# Tuning a minibinder against a response regulator receiver domain

The starting design is a 66-residue minibinder that lays two helices against a response regulator receiver domain-containing protein from Rhodobacterales.

Starting design: SIEMLEEELDSLTYYAEQFLKYKEEYGPDSHSKKEEEKFEKVQKIIAFIKRRLEEKRREARNKNNQ

Target, possibly one domain of the protein: MIRLLHVEDDLDILEITLMALGISGEFEIKQCSSPEDALREVEQFGPDVLLLDLMMPGMSGDILLGKLRTIPSLATTTAIFMTARAQPHEIEALISKGAKDVIVKPFDALTLGDQVKAIFERA

Backbone model:
């Protein structure tokens, strides 16, 4: 069971992502609707994977990742950004900020769970 | 956004249509139990998106009538 923390301010995307990850059935999922809630709850949850929306009000996903990385137990936790912006240089920039990969929205709900698992398991 | 939901819906409905066409062609037992369970989960996602799109479109019409 892979422990996944999902941070996303759009409630529709939160629900769709929850259902899509449920297709594979390999995740224990914690969802936060704001970066502030994520910072408050992350240590208690102890995620294996951070699935972070990039564009959120108040604090972007890349800023949030920087703050999460200051927590020692999360220093090397797999981080994946979700973004509507998919230009190669934008993806490269996110990787350089500590993400292992990027998933472009709209994501493929049929394969999202397999995609996240493959990223997490990649050497 | 409405556009993102529409794109998700298009992808899922295409999958569901292909699933049903295969079943129509090869019979009611043509899919595995695992494939049937996946189809049921996909139908729930489709229903959710359709409901949310209807609500968002209604909200947009009401705002334009102000």
């Amino acid at each position: 069971m892979i422990r996944l923390l999902h941070v996303e301010d759009d409630l529709d995307i939160l629900e769709i992502t929850l259902m899509a990850l449920g297709i594979s059935g390999e995740f224990e999922i914690k969802q936060c609707s704001s970066p502030e809630d994520a910072l408050r709850e992350v240590e208690q949850f102890g995620p294996d994977v951070l699935l972070l929306d990039l564009m959120m009000p108040g604090m972007s996903g890349d800023i949030l990742l920087g703050k999460l990385r200051t927590i020692p137990s999360l220093a090397t936790t797999t981080a994946i950004f979700m973004t509507a912006r998919a230009q190669p240089h934008e993806i490269e920039a996110l990787i350089s900020k500590g993400a292992k990969d990027v998933i472009v929205k709209p994501f493929d709900a049929l394969t999202l769970g397999d995609q996240v698992k493959a990223i997490f398991e990649r050497a | 956004s409405i556009e993102m939901l529409e794109e998700e819906l298009d992808s899922l409905t295409y999958y569901a249509e292909q699933f049903l066409k295969y079943k129509e062609e090869y019979g009611p037992d043509s899919h595995s139990k695992k494939e049937e369970e996946k189809f049921e989960k996909v139908q729930k996602i489709i229903a959710f998106i359709k409901r949310r799109l209807e609500e968002k479109r209604r909200e947009a019409r009401n705002k334009n009538n102000q």

The binder's first helix meets the target's P106–L110 stretch, while its second follows the helical target surface from D12 to I23. All structures and binding outcomes here are computer predictions, not measurements.

Each design mutates the template, meaning the best design so far. Residues belong to the binder unless labelled as the target's.

## Design 1

Q: E8, in the first helix, rests on target P106 and hydrogen-bonds to the target's F107 backbone. Is E8->A predicted to bind more tightly than the template?

A: No, predicted binding is weaker. A8 holds no steady contact, probably because alanine is too short to reach the loop.

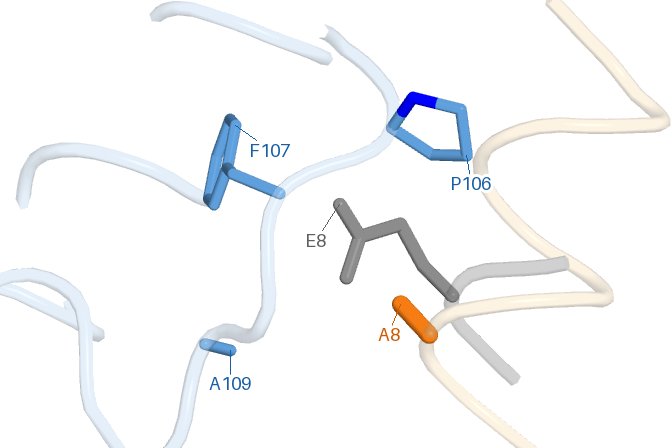
E8->A near target P106, F107 and A109, with the old side chain gray, the new orange and target residues blue. Here and below, any dashes link polar atoms that lie close in one sampled model; the text goes by what most predictions agree on, which may be fewer bonds.

## Design 2

Q: L12 touches target A109 and L110, and R52 forms a salt bridge with target D12. Does L12->I + R52->K make the modelled binder less sticky?

A: Yes, less sticky in the model. K52 keeps the bridge, but I12 loses target A109. Isoleucine's branching may fit poorly, though neither mutation is tested alone.

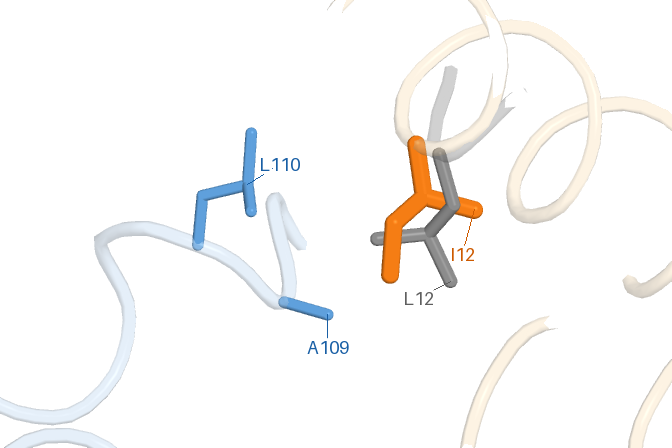
L12->I beside target A109 and L110.

## Design 3

Q: E7 and E8 meet target P106, L12 target A109 and L110, and K38 target I23. Which way does predicted binding move with E7->H + E8->D + L12->M + K38->S?

A: Sharply downward. H7 and M12 keep their contacts, but S38 only grazes target I23. D8 shifts its hydrogen bond to the target's A109 backbone and approaches target D108, suggesting charge repulsion.

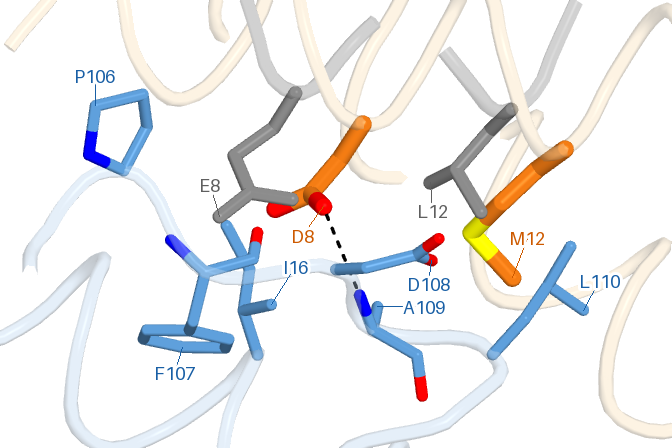
E8->D + L12->M near target I16 and P106–L110.

## Design 4

Q: S1 grazes target D10, and L5 target D12 and I16. M4 touches target I13 and P106, and K41 target G22 and I23. Is binding predicted to improve with S1->N + M4->Y + L5->G + K41->I?

A: No, it stays about the same. Y4 adds target I16 and hydrogen-bonds to the target's F107 backbone. Losses may offset this: I41 gains target M19 but lacks lysine's hydrogen bond, and L12 and I49 shed contacts.

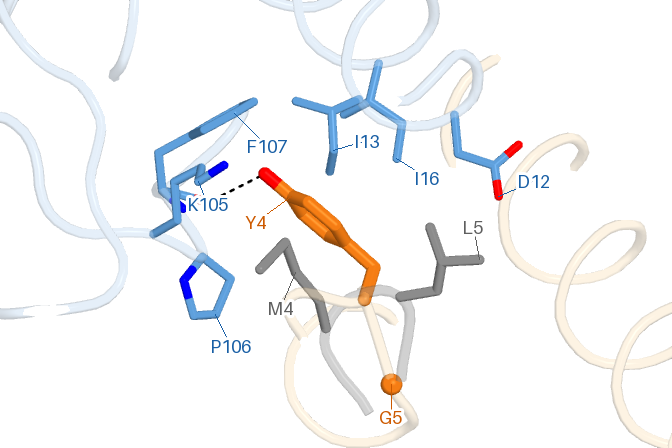
M4->Y + L5->G near target I13, I16, P106 and F107.

## Design 5

Q: M4 lies against target I13 and P106, and I49 against target I16. Is M4->W + I49->F expected to tighten binding?

A: No, predicted binding is far weaker. Both rings touch target I16, while E8 approaches target D108 and L12 loses target A109. The added bulk may push the first helix out of place.

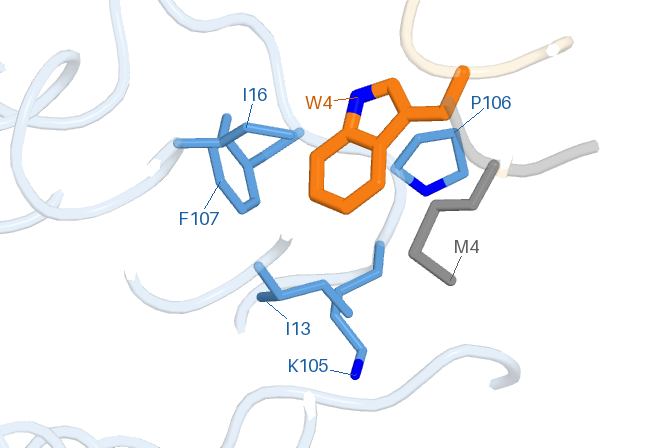
M4->W among target I13, I16 and K105–F107.

## Design 6

Q: E7 and E8 contact target P106, L12 meets target A109 and L110, and K56 pairs with target D12. Does E7->N + E8->D + L12->Y + K56->R reduce predicted stickiness?

A: Yes, greatly. No reliable bound arrangement emerges, so contacts cannot explain the drop. As in Design 3, E8->D accompanies a replacement of L12, making both suspects.

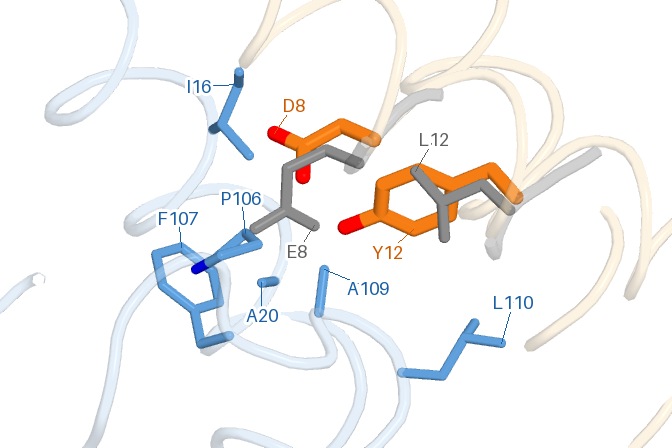
L12->Y + E8->D with target I16, P106, F107, A109 and L110.

## Design 7

Q: Y15 leans on target L110, while Q43 has no steady target partner. Where does computed binding go with Y15->F + Q43->M?

A: It stays essentially flat. F15 still meets target L110 and M43 remains free, suggesting that the tyrosine hydroxyl is dispensable.

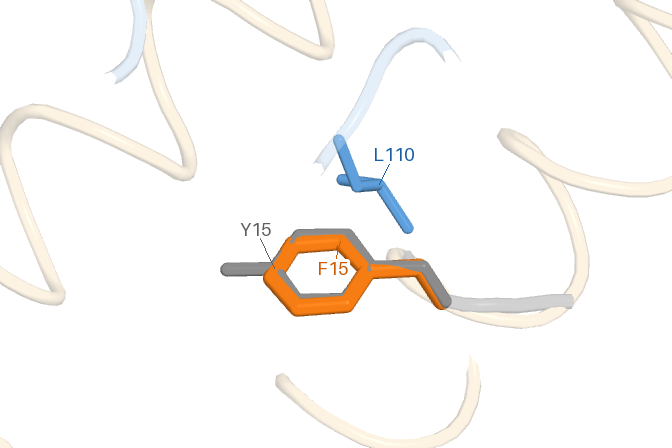
Y15->F beside target L110.

## Design 8

Q: E7 and E8 sit at target P106, K38 touches target I23, and K44 brushes target M19. Is E7->G + E8->L + K38->I + K44->P predicted to bind better?

A: Yes, better, and this becomes the template. L8 nestles against target I16, P106 and F107, while G7 loses contact and I38 and P44 retain the old partners. Leucine plausibly suits that nonpolar patch better than glutamate, although its contribution is not isolated.

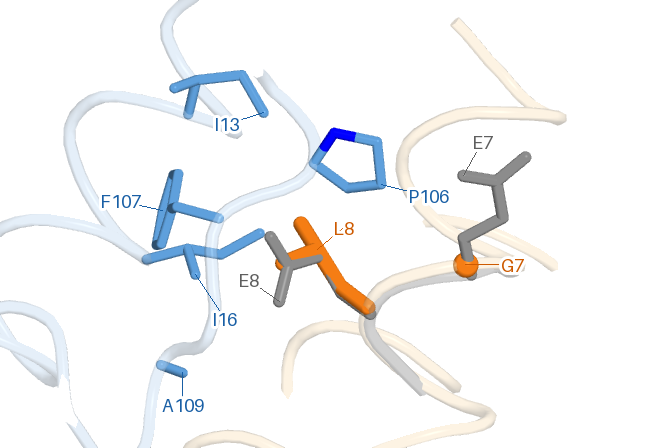
E8->L + E7->G near target I16, P106 and F107.

## Design 9

Q: L8 covers target I16, P106 and F107, and I45, in the second helix, meets target M19. Does L8->F + I45->E tighten modelled binding?

A: No, it weakens. F8 keeps leucine's partners, but E45 lands near target E15, and F48 loses target I16. Repulsion between the glutamates is a likely contributor.

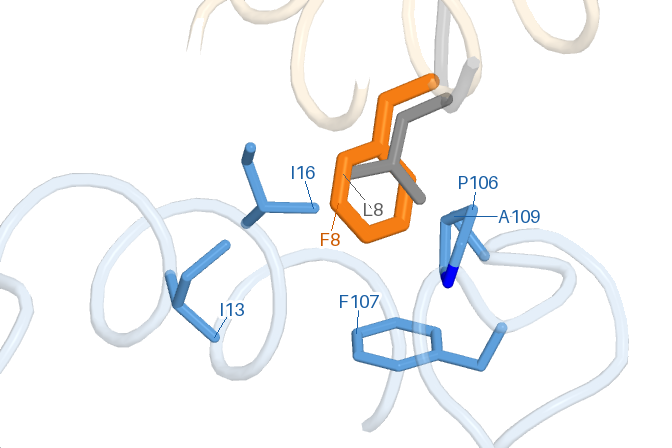
L8->F near target I16, P106 and F107.

## Design 10

Q: E3, early in the first helix, has no lasting target contact. Is E3->R predicted to make the binder less sticky?

A: No, about equally sticky in the model. R3 also stays clear, which may explain why reversing the charge matters little. L12 loses target L110 without evident cost.

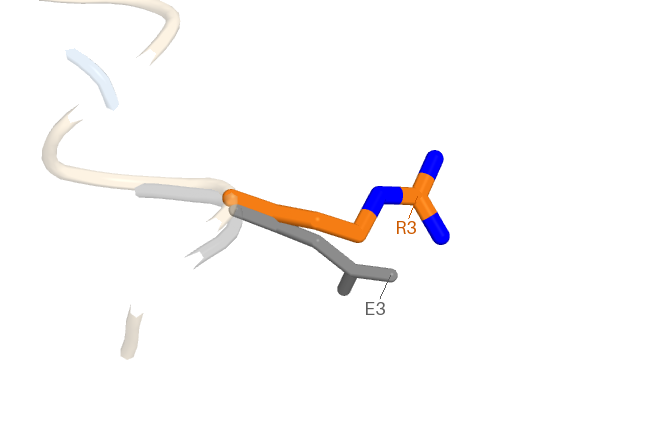
E3->R, with no target residue close enough to draw.

## Design 11

Q: The binder's D10, in the first helix, lies outside the interface. Which direction does predicted binding take with D10->A?

A: It stays roughly level. A10 makes no steady contact either, so the lost charge probably contributes little.

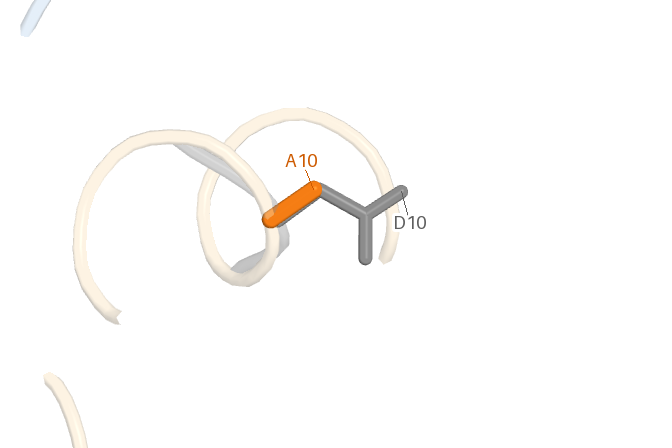
D10->A, with no target residue in drawing range.

## Design 12

Q: E25, late in the first helix, does not engage the target. Does E25->R improve computed binding?

A: No, it is about the same. R25 finds no partner, apparently sitting too far away for its charge to matter.

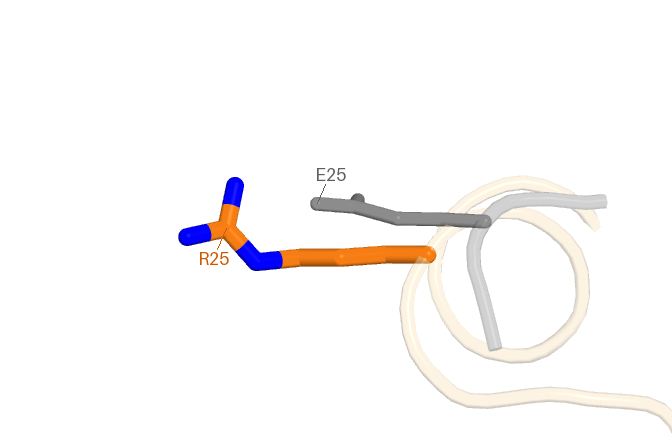
E25->R, with no target residue near enough to show.

## Design 13

Q: Neither T13 in the first helix nor E40 in the second steadily touches the target. Is T13->L + E40->S predicted to bind more tightly?

A: Yes, predicted binding tightens, and both mutations join the template. Neither new residue contacts the target, though I45 now reaches target I23. The effect may be indirect, and the contacts leave its cause unclear.

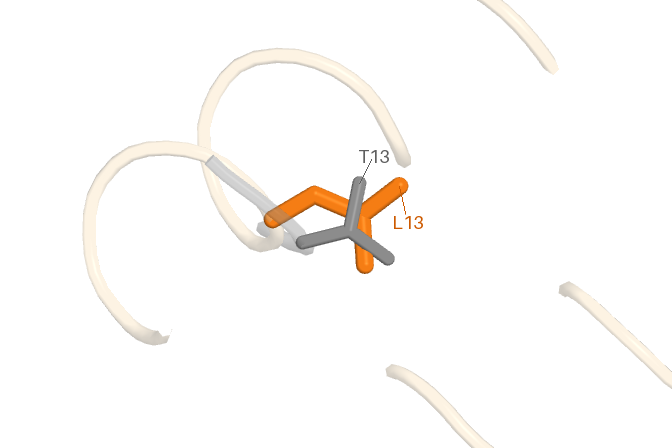
T13->L, with no target residue close enough to appear.

## Design 14

Q: L8 meets target I16, P106 and F107, while F48 spans target D12, E15, I16 and M19. I49 touches target I16, and R52 pairs with target D12. Does L8->E + F48->Q + I49->L + R52->P lower predicted stickiness?

A: Yes, by a lot, and the binder cannot be placed reliably. Plausibly, two nonpolar anchors turn polar while proline removes a salt bridge and strains the helix.

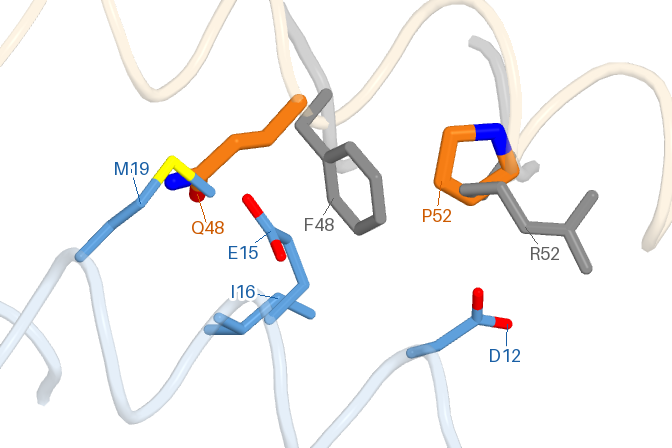
F48->Q + R52->P, laid onto the template's pose, near target D12, E15, I16 and M19.

## Design 15

Q: S11, in the first helix, just brushes target D108. Which way does modelled binding move with S11->P?

A: Upward, and the template adopts it. P11 still only skims target D108, and L8 loses target I16, so contacts do not explain the gain. Proline might reshape the helix locally.

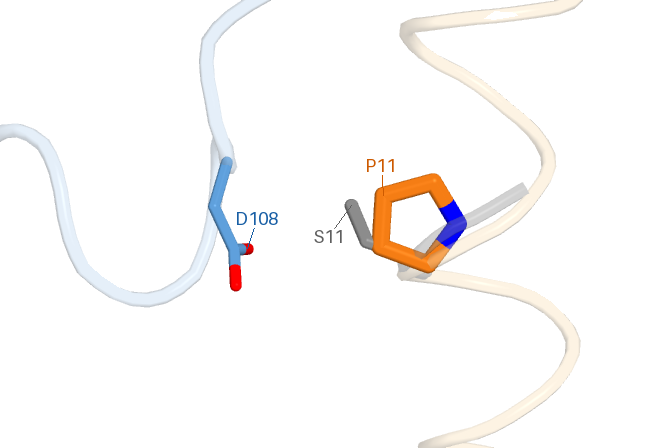
S11->P beside target D108.

## Design 16

Q: L8 touches target P106 and F107, P44 grazes target M19, and Q43 and E54 lack target partners. Is L8->I + Q43->M + P44->L + E54->K expected to bind better?

A: No, about the same. I8 keeps both contacts and adds target I16, while the other new residues remain peripheral. Position 8 seems to accept another branched nonpolar side chain.

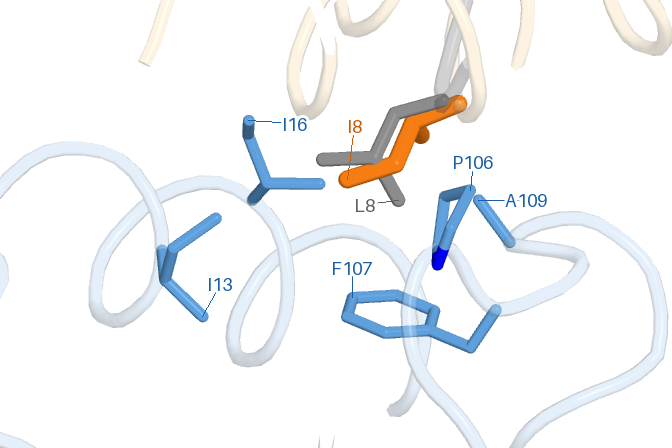
L8->I near target I16, P106 and F107.

## Design 17

Q: L8 rests on target P106 and F107, and I38 on target I23, while E3 and Y14 stand clear. Does E3->P + L8->F + Y14->P + I38->T tighten predicted binding?

A: No, it is essentially unchanged. F8 adds target I13 and I16, while T38 nearly loses target I23, so effects may cancel. Phenylalanine's apparent tolerance here points toward I45->E as the problem in Design 9.

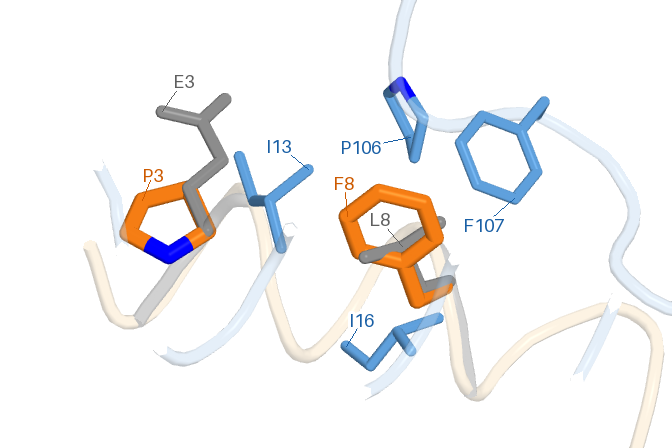
L8->F + E3->P near target I13, I16, P106 and F107.

## Design 18

Q: M4 meets target K105 and P106, and Y15 target L110. F48 spans target D12, E15, I16 and M19, and K56 pairs with target D12. Does M4->Y + Y15->V + F48->A + K56->N make the modelled binder less sticky?

A: Yes, far less. Y4 and V15 keep the old contacts, but A48 retains only target M19, and N56 trades the salt bridge for a hydrogen bond. Losing the ring and the charge probably matters most.

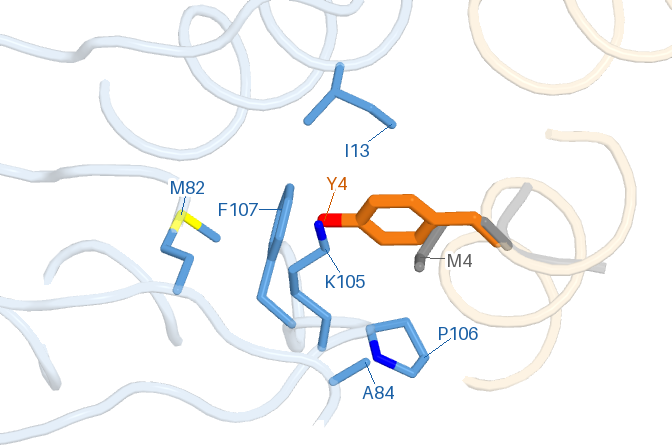
M4->Y near target I13, K105 and P106.

## What the target wants

The best design is Design 15, predicted to bind far better than the start. It carries E7->G + E8->L + S11->P + T13->L + K38->I + E40->S + K44->P.

Final design: SIEMLEGLLDPLLYYAEQFLKYKEEYGPDSHSKKEEEIFSKVQPIIAFIKRRLEEKRREARNKNNQ

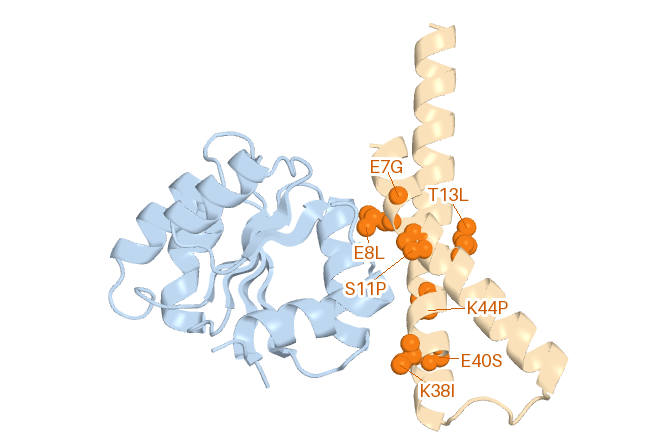
The final complex, with the target pale blue, the binder pale orange and side chains that differ from the start as orange spheres.

On the first helix, the predictions favor a sizeable nonpolar residue at position 8 against target P106 and F107. It is supported by M4 at target K105 and P106, L12 at target A109, and an aromatic ring at position 15 over target L110. P11 and the L13/S40 pair help for unclear reasons.

On the second helix, they favor nonpolar I38, I45, F48 and I49 along target I16, M19 and I23. K41 hydrogen-bonds to the target's backbone, and positive charges at positions 52 and 56 pair with target D12.

The predictions disfavor acids near target E15 or D108, small or polar residues at positions 8 and 48, and large rings at positions 4 and 49 together. Most of these lessons come from combined mutations, so individual contributions remain uncertain.